User: The target is a PAS domain S-box protein.

Target sequence: MLELAVVMNAQGVVEEWTPPAVEFFGFSAEEAVGKSLGDLIVPEALRPYHDMGFKRYVQTRQAHCVGFVVEIEALHKDGRLVPIEMKILPTEASEDLLFQAHIRRLTPES

Starting antibody Fv, numbered sequentially along each chain: VH: QVQLVESGGGVVQPGRSLRLSCAASGFTISGYYMHWVRQTTGKGLEWVAIISDLGDNTYYADSVKGRLTISRDNSKNTLYLQMNSLRVEDTALYYCARGMISGYDFLSGLDIWGQGTMVTVSS VL: DIQMTQSPSTLSASVGDRVTITCRASQSVFNYLAWYQQKPGKAPNLLIYKAYRLQSGVPSRFSGSGSGTEFTLTISSLQPDDFATYYCQQLMLPRTFGQGTRVEIK

Structure prediction before any mutation:
């Protein structure tokens, strides 16, 4: 099931990094907060594509309740790839526009 | 009924220009990344260019950069390829194609293709 | 640029055979790989995207697998409609296709 892992701003900078995120990706909250989520968990070759997708989502979502769903092979701190599904939703809890990333691990094909 | 139809191909001399058009019907192109792909006899398929759904981002193969220009007119439901300074190696069947948006990423593939328009560059 | 190499270039097979085509990338393309079928005089048709996802309307005898640098397209029981040329495409930028695999009647 999807778990709330990350809260980030409109530029994709991490503001909260939860215990599920530590387990998924290996970074501590101290290592992750203030960093770009893309720089932490998206392979370098894919970062431009995911940055484009998130920026487009922020600019065009208008609102509100529509999620942005991504399936990626994310980077763990140790460099291995972890297949995940990520659903990004806006948070209405503050004057600043914030986004929640809800994540689950995908089962590798055998 | 979803269809892409290319036009504007022909035989031209090296150094000349052509403008290709691709008319869409059965869907609106405004929600889709659009592509040009070309195919030569014996060499297979070569990606040429991609343009974002709003037209604000374009990407080109190195072999055509600076000479070919992709553009779109969403109000006419039409994609274009302006081809300048044509070379013999640009000779190919040119397809337009629609990019998938399934899964909300731009890396999924080309799900609708036209039948192509032939460009022959020879002296 | 990422080079895509398909093998075999030509494959002879009979109706009912299991057919496997491979595609190798010169560096990782993760799972951003598509497979297309093309018949003479026709445009390519998308079969598989994101390495393993079956496009709508494609028969279930087609399947894809792999990630990173090595990918396979499998036809579990070849049918007469499946004699065609197959291409892989990696979808990073710049995008590149494999050189194609022609599947012929034995």
């Amino acid at each position: 099931m999807l778990e709330l892992a990350v809260v980030m701003n409109a530029q994709g900078v991490v503001e909260e990094w939860t215990p599920p995120a530590v387990e998924f990706f290996g970074f501590s909250a101290e290592e992750a907060v203030g960093k770009s989520l893309g720089d932490l968990i998206v392979p370098e070759a894919l970062r431009p594509y995911h940055d484009m997708g998130f920026k487009r989502y922020v600019q065009t979502r208008q609102a509100h309740c529509v999620g942005f769903v991504v399936e990626i092979e994310a980077l763990h701190k140790d460099g291995r790839l972890v297949p995940i599904e990520m659903k990004i939703l806006p948070t209405e809890a503050s004057e600043d526009l914030l986004f929640q990333a809800h994540i689950r691990r995908l089962t590798p094909e055998s | 009924q979803v269809q892409l139809v290319e036009s504007g191909g022909g035989v031209v001399q090296p150094g000349r220009s052509l403008r290709l058009s691709c008319a869409a019907s059965g869907f609106t192109i405004s929600g889709y990344y659009m592509h040009w792909v070309r195919q030569t006899t014996g060499k297979g398929l070569e990606w040429v260019a991609i343009i974002s759904d709003l037209g604000d981002n374009t990407y080109y193969a190195d072999s055509v950069k600076g000479r070919l220009t992709i553009s779109r007119d969403n109000s006419k439901n039409t994609l274009y390829l302006q081809m300048n300074s044509l070379r013999v190696e640009d000779t190919a069947l040119y397809y337009c194609a629609r990019g998938m948006i399934s899964g909300y990423d731009f890396l999924s593939g080309l799900d609708i293709w036209g039948q192509g328009t032939m460009v022959t560059v020879s002296s | 640029d990422i080079q895509m190499t398909q093998s075999p270039s030509t494959l002879s097979a009979s109706v009912g055979d299991r057919v496997t085509i491979t595609c190798r990338a010169s560096q990782s393309v993760f799972n951003y790989l598509a497979w297309y079928q093309q018949k003479p005089g026709k445009a390519p048709n998308l079969l598989i995207y994101k390495a393993y996802r079956l496009q709508s309307g494609v028969p279930s005898r087609f399947s894809g697998s792999g990630s990173g640098t090595e990918f396979t397209l499998t036809i579990s029981s070849l049918q007469p409609d499946d004699f065609a040329t197959y291409y892989c495409q990696q979808l990073m930028l710049p995008r590149t296709f494999g050189q194609g695999t022609r599947v012929e009647i034995k």

Model: All structures and binding changes here are computed predictions, not laboratory measurements.

User: What happens with heavy-chain S102D and light-chain K50L together?

Model: The modelled interaction gets stronger, and this variant becomes the current lead. Light-chain K50 only grazes target E71, whereas leucine rests against it, and heavy-chain D102 makes a faint new contact with target V69. Hydrogen bonds appear from heavy-chain Y104 to target H50 and from light-chain Y52 to target E71, although light-chain M92 leaves target Y49. Neither mutation can be credited alone.

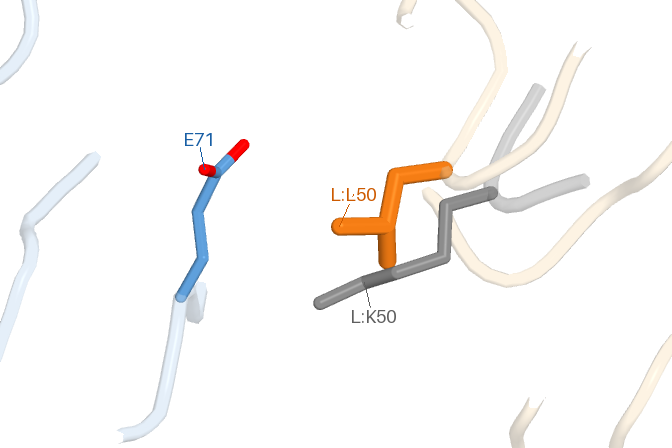
Light-chain K50L beside target E71, with the old side chain gray, the new one orange and target residues blue. Each close-up shows one of several predicted models, with close polar atoms joined by dashes; a bond that most other predictions lack is treated as absent in the text.

User: And light-chain Y52S?

Model: It makes the modelled interaction much weaker, so tyrosine stays. The hydrogen bond to target E71 disappears, and serine finds no lasting contact, probably because its hydroxyl has far less reach. Heavy-chain Y104 also loses its packing against target Y49, so the cost may extend beyond that bond.

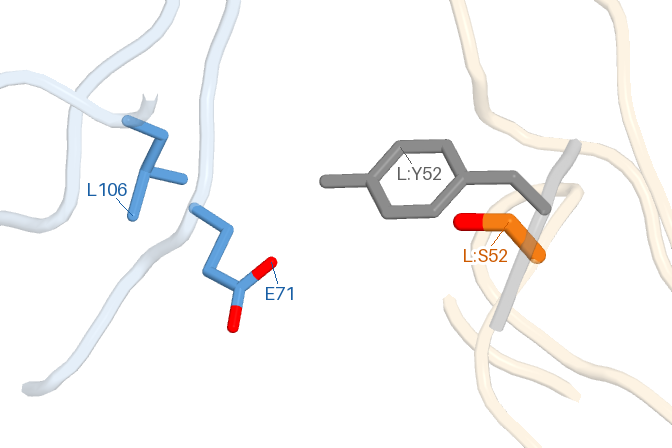
Light-chain Y52S with target E71 and L106.

User: What about heavy-chain L107I and G109S with light-chain N31S and L93S?

Model: The modelled interaction is about the same, and none is kept. Heavy-chain I107 and light-chain S93 meet target Y49 as the leucines do, and the hydrogen bond from position 93 survives, since it uses the backbone. Heavy-chain position 109 stays out of steady contact. Light-chain S31 has less contact with target E73 than asparagine does, while light-chain Y32 gains a hydrogen bond to the target's backbone at E71.

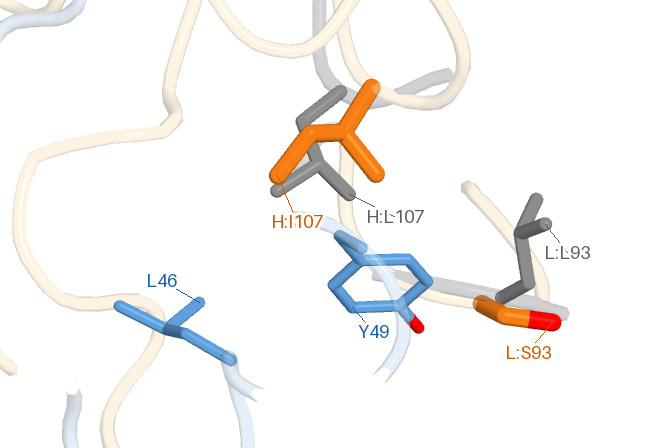
Heavy-chain L107I and light-chain L93S with target L46 and Y49.

User: How does heavy-chain F106W fare?

Model: The modelled interaction strengthens, and W106 joins the current lead. Both rings lie against target Y49 and M52, but the larger indole may cover this hydrophobic patch of helix more fully. Light-chain Y32 also gains a hydrogen bond to the backbone of target E71.

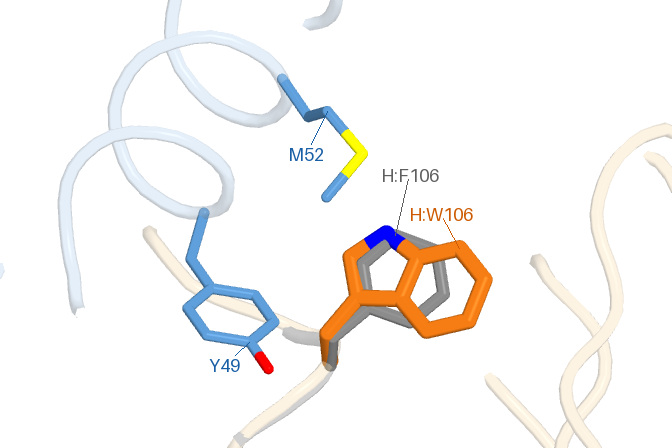
Heavy-chain F106W with target Y49 and M52.

User: What does heavy-chain L54G do?

Model: It leaves the modelled interaction essentially unchanged and is not carried forward. Neither residue contacts the target consistently, which probably explains the tolerance. A hydrogen bond between the backbones of heavy-chain G103 and target V69 is lost without evident cost.

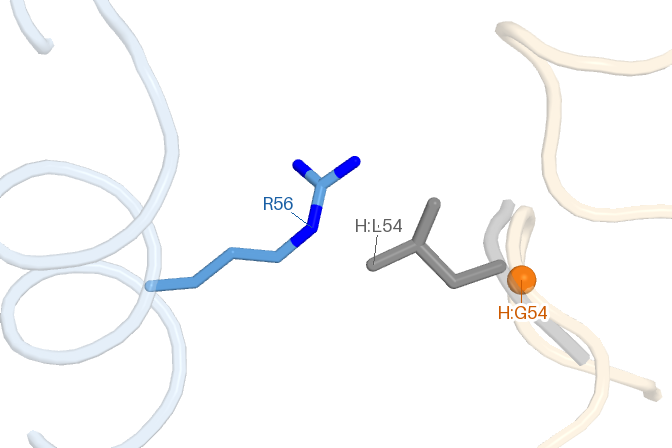
Heavy-chain L54G with target R56.

User: Suppose the light chain takes L50P, Y52I, R53Y and L93R.

Model: The modelled interaction gets weaker, so the current lead stands. Target E71 loses several light-chain contacts: packing from L50, the hydrogen bond from Y52, the salt bridge from R53 and the bond from Y32 to its backbone. The new Y53 only brushes target E71 and L106. Light-chain R93 preserves the contacts with target Y49, which suggests that the trouble lies around E71, though no single mutation can be blamed.

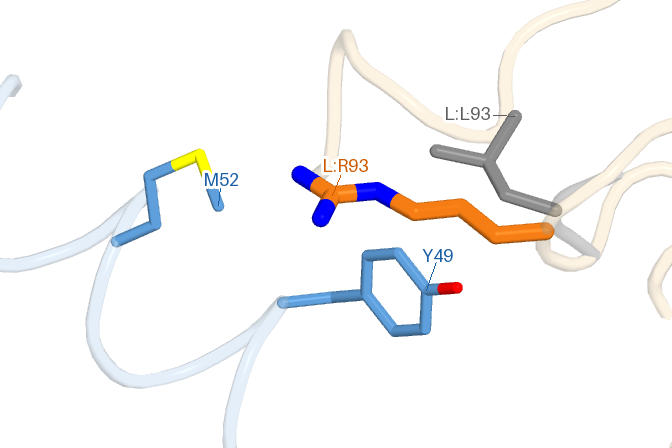
Light-chain L93R with target Y49 and M52.

User: And light-chain R53Y alone?

Model: This also weakens the modelled interaction, and arginine stays. R53 forms a salt bridge with target E71, despite lying near the positively charged target R104. Tyrosine packs against E71 and hydrogen-bonds to it, but light-chain Y52 loses its own bond there. The neighbouring tyrosines may compete for the same carboxylate.

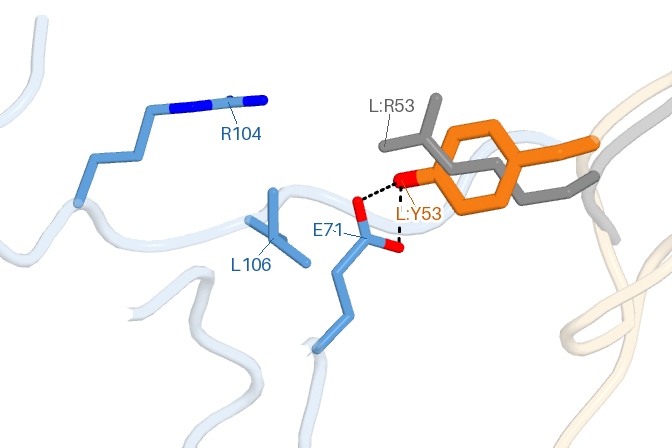
Light-chain R53Y with target E71, R104 and L106.

User: What comes of light-chain Y32F?

Model: A stronger modelled interaction, so F32 enters the current lead. The ring still sits against target L46, but without its hydroxyl it cannot bond to the backbone of target E71. The backbone bond from light-chain L93 to target Y49 goes too. These losses do not explain the gain, though a less polar ring may suit the surroundings of L46.

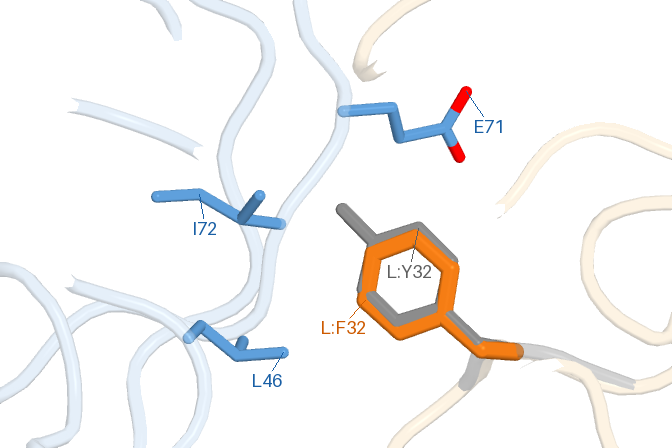
Light-chain Y32F with target L46, E71 and I72.

User: How about light-chain N31S by itself?

Model: The modelled interaction becomes weaker, and asparagine is retained. In the current lead, N31 hydrogen-bonds to the backbone of target E71, whereas the shorter serine merely skims target E73. Light-chain L93 regains its bond to target Y49, which does not compensate. N31S may have been tolerated in the earlier combination because light-chain Y32 could still bond to that stretch of backbone.

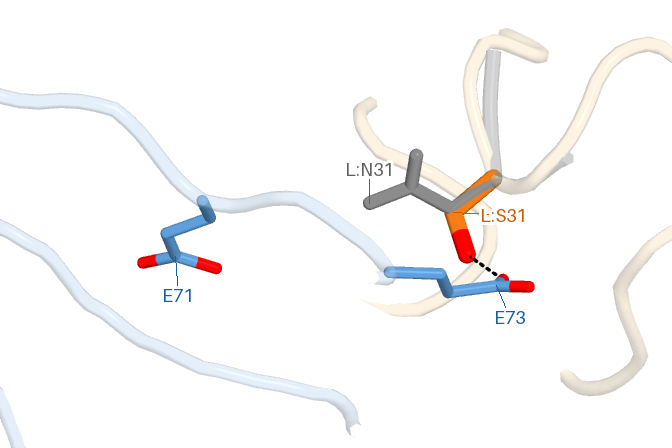
Light-chain N31S with target E71 and E73.

User: What is the effect of light-chain F32L?

Model: It gives a weaker modelled interaction, so F32 remains. Leucine still touches target L46, but light-chain M92 no longer does. Hydrophobicity alone seems insufficient here, and a flat ring may better support the packing around L46.

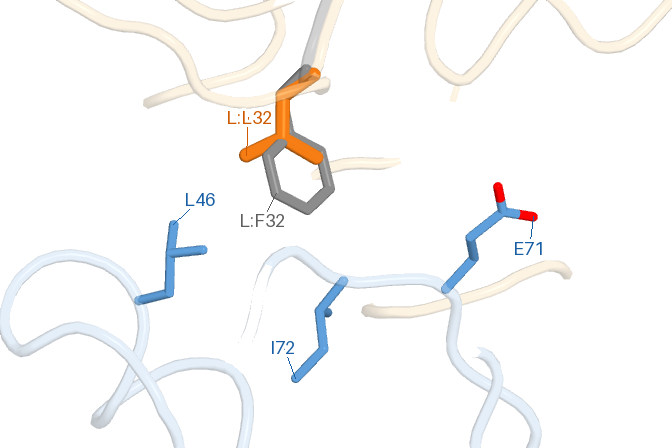
Light-chain F32L with target L46, E71 and I72.

User: And light-chain N31G?

Model: The modelled interaction weakens, and the mutation is dropped. Glycine has no side chain to reach the backbone of target E71 and makes no stable contact. As with serine, the bond from light-chain L93 to target Y49 returns without rescuing the variant. Both results suggest that asparagine's amide is useful in this lead.

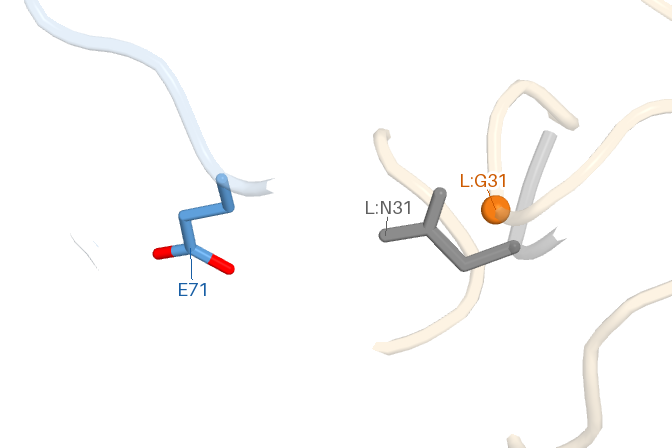
Light-chain N31G with target E71.

User: Where does light-chain R53H leave things?

Model: The modelled interaction holds roughly level, and the current lead keeps arginine. Histidine replaces the salt bridge to target E71 with a hydrogen bond and packing, so the salt bridge appears replaceable. Unlike tyrosine at this position, it leaves the light-chain Y52 bond intact, which may account for the difference.

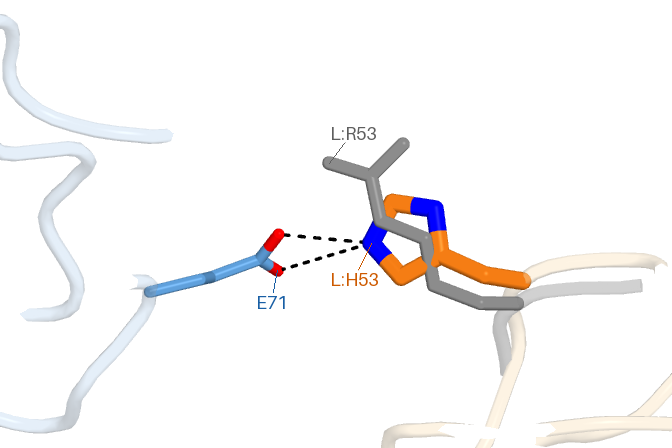
Light-chain R53H with target E71.

User: What if heavy-chain L107F is paired with light-chain L93G?

Model: The modelled interaction gets far weaker, and neither is kept. Heavy-chain F107 reaches target L46 as well as Y49, but light-chain G93 gives up leucine's contact with Y49. Heavy-chain W106 also comes away from target M52, and light-chain F30 from target A45. The bigger ring may crowd its neighbours, or glycine may loosen its loop; the pair cannot distinguish these possibilities.

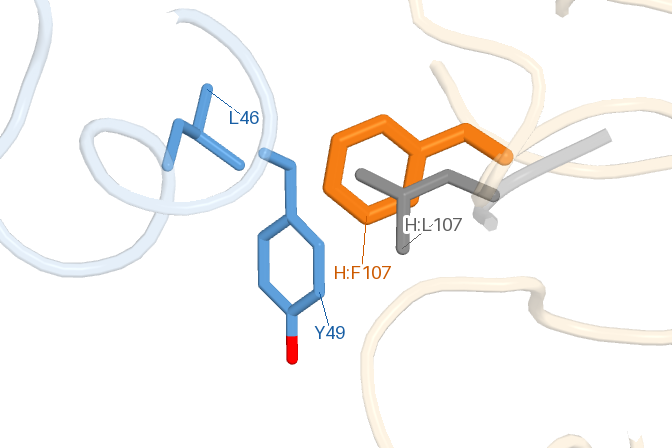
Heavy-chain L107F with target L46 and Y49.

User: How do heavy-chain D53E and L107I fare with light-chain N31H and M92I?

Model: The modelled interaction is much weaker, leaving the current lead in place. In the lead, heavy-chain D53 pairs with target R56 and heavy-chain L107 meets target Y49, while light-chain N31 bonds to the backbone of target E71 and light-chain M92 touches target L46. The variant cannot be placed reliably on the target, so its contacts offer no explanation.

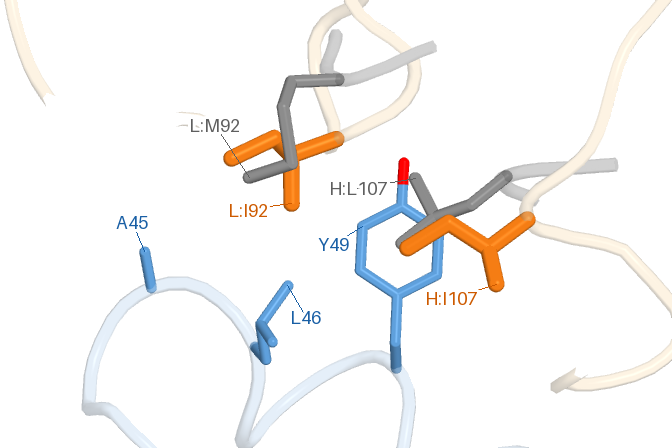
Light-chain M92I and heavy-chain L107I with target A45, L46 and Y49.

User: What about D53V and Y104F in the heavy chain?

Model: They weaken the modelled interaction greatly and are both discarded. Uncharged valine cannot keep the salt bridge to target R56. F104 still packs against target Y49, H50 and I72, but loses tyrosine's hydrogen bond to H50 and its contacts with target F68 and V70. Light-chain N31 also loses its bond to target E71. New backbone bonds from heavy-chain G31 to target H64 and light-chain L93 to target Y49 do not offset this. Either mutation, or both, could be responsible.

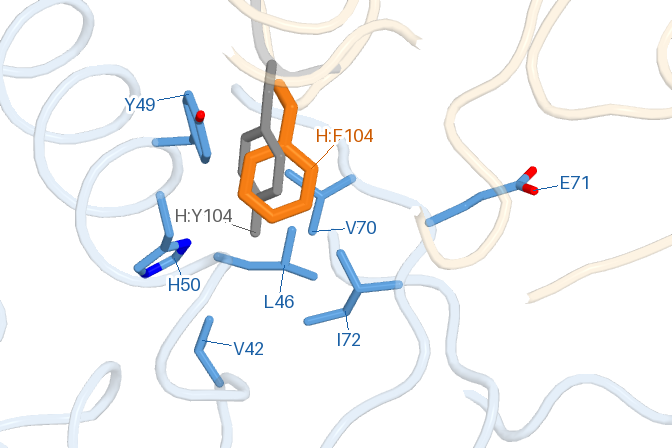
Heavy-chain Y104F with target residues including Y49, H50, V70 and I72.

User: What happens with light-chain F30L?

Model: The modelled interaction becomes far weaker, so phenylalanine stays. Its ring spans target P43, A45 and L46, while leucine reaches only L46. The antibody shifts on the target, and heavy-chain Y104 gains contact with L46 but loses target F68, V70 and its bond to H50. The broad ring at light-chain position 30 therefore seems to help position the whole Fv.

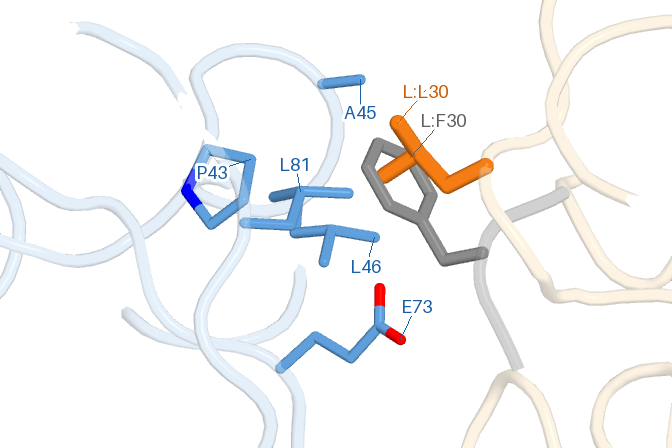
Light-chain F30L with target P43, A45, L46, E73 and L81.

User: And light-chain M92F?

Model: There is little change in the modelled interaction, and the mutation is not adopted. Methionine touches target L46, and phenylalanine adds A45 and Y49. However, light-chain F30 loses target A45 and light-chain L93 loses target Y49, so the ring apparently takes over surface that its neighbours already cover.

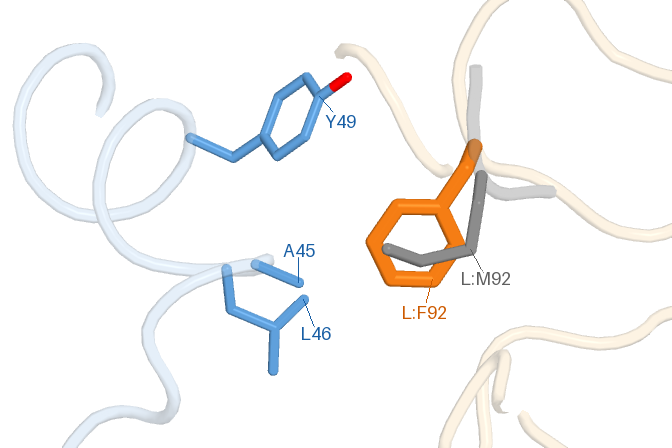
Light-chain M92F with target A45, L46 and Y49.

User: What do heavy-chain Y33F and I101P do with light-chain Y52L and M92L?

Model: The modelled interaction gets stronger, making this variant the current lead. Heavy-chain F33 rests against target R56, which tyrosine only grazes. Heavy-chain position 101 has no regular contact before or after, though proline may stiffen its loop. Light-chain L52 gives up the bond to target E71, and light-chain L92 only lightly touches target L46 and Y49. Meanwhile, light-chain R53 gains a hydrogen bond to the backbone of target S110, and light-chain L93 recovers its bond to Y49.

The credit cannot be divided among these mutations. The light-chain Y52 bond is evidently dispensable in this combination, perhaps because leucine retains bulk that serine lacks, or because the other mutations compensate.

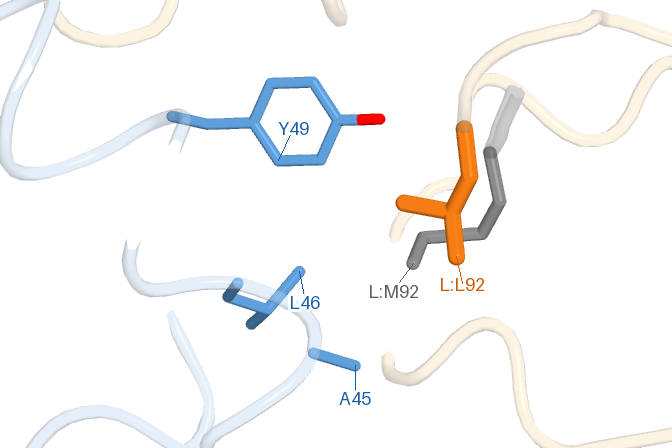
Light-chain M92L with target A45, L46 and Y49.

User: Which design is best overall?

Model: That variant, whose modelled interaction is far stronger than the starting antibody's. It carries heavy-chain Y33F, I101P, S102D and F106W, and light-chain Y32F, K50L, Y52L and M92L.

Its sequence: VH: QVQLVESGGGVVQPGRSLRLSCAASGFTISGYFMHWVRQTTGKGLEWVAIISDLGDNTYYADSVKGRLTISRDNSKNTLYLQMNSLRVEDTALYYCARGMPDGYDWLSGLDIWGQGTMVTVSS VL: DIQMTQSPSTLSASVGDRVTITCRASQSVFNFLAWYQQKPGKAPNLLIYLALRLQSGVPSRFSGSGSGTEFTLTISSLQPDDFATYYCQQLLLPRTFGQGTRVEIK

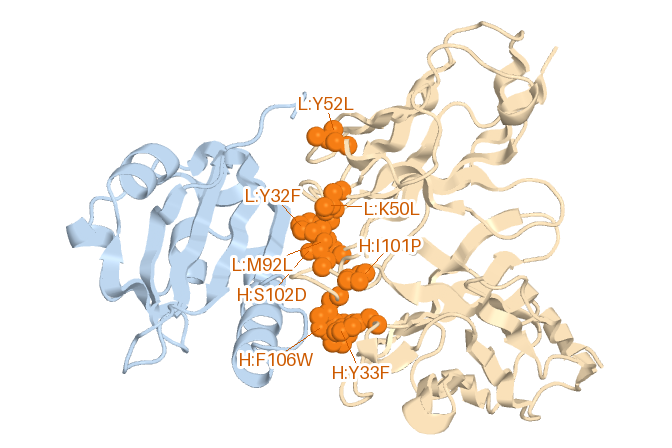
The whole final complex, with the target pale blue, the antibody pale orange and side chains that differ from the start as orange spheres.

User: What does this target want from a binder?

Model: The predictions favor aromatic rings against the target's hydrophobic helical surface: light-chain F30 over target P43, A45 and L46, light-chain F32 against target L46 and I72, and heavy-chain W106 over target Y49 and M52. Heavy-chain L107 and light-chain L93 add packing around Y49. Heavy-chain Y104 spans the target's helix and strand while bonding to H50, and heavy-chain D53 and D105 offer negative charge to target R56, although their separate contributions are untested.

Along the target's strand, the predictions favor an amide at light-chain position 31 to reach the E71 backbone, and arginine or histidine at light-chain position 53 to engage the same glutamate, with light-chain L50 packed alongside.

In the light chain, they argue against leucine at 30 or 32, serine at 52, tyrosine at 53, and shortening N31 once F32 is present. They also disfavor heavy-chain D53V with Y104F, and heavy-chain L107F with light-chain L93G. Added bulk appears most useful where it leaves neighbouring contacts intact.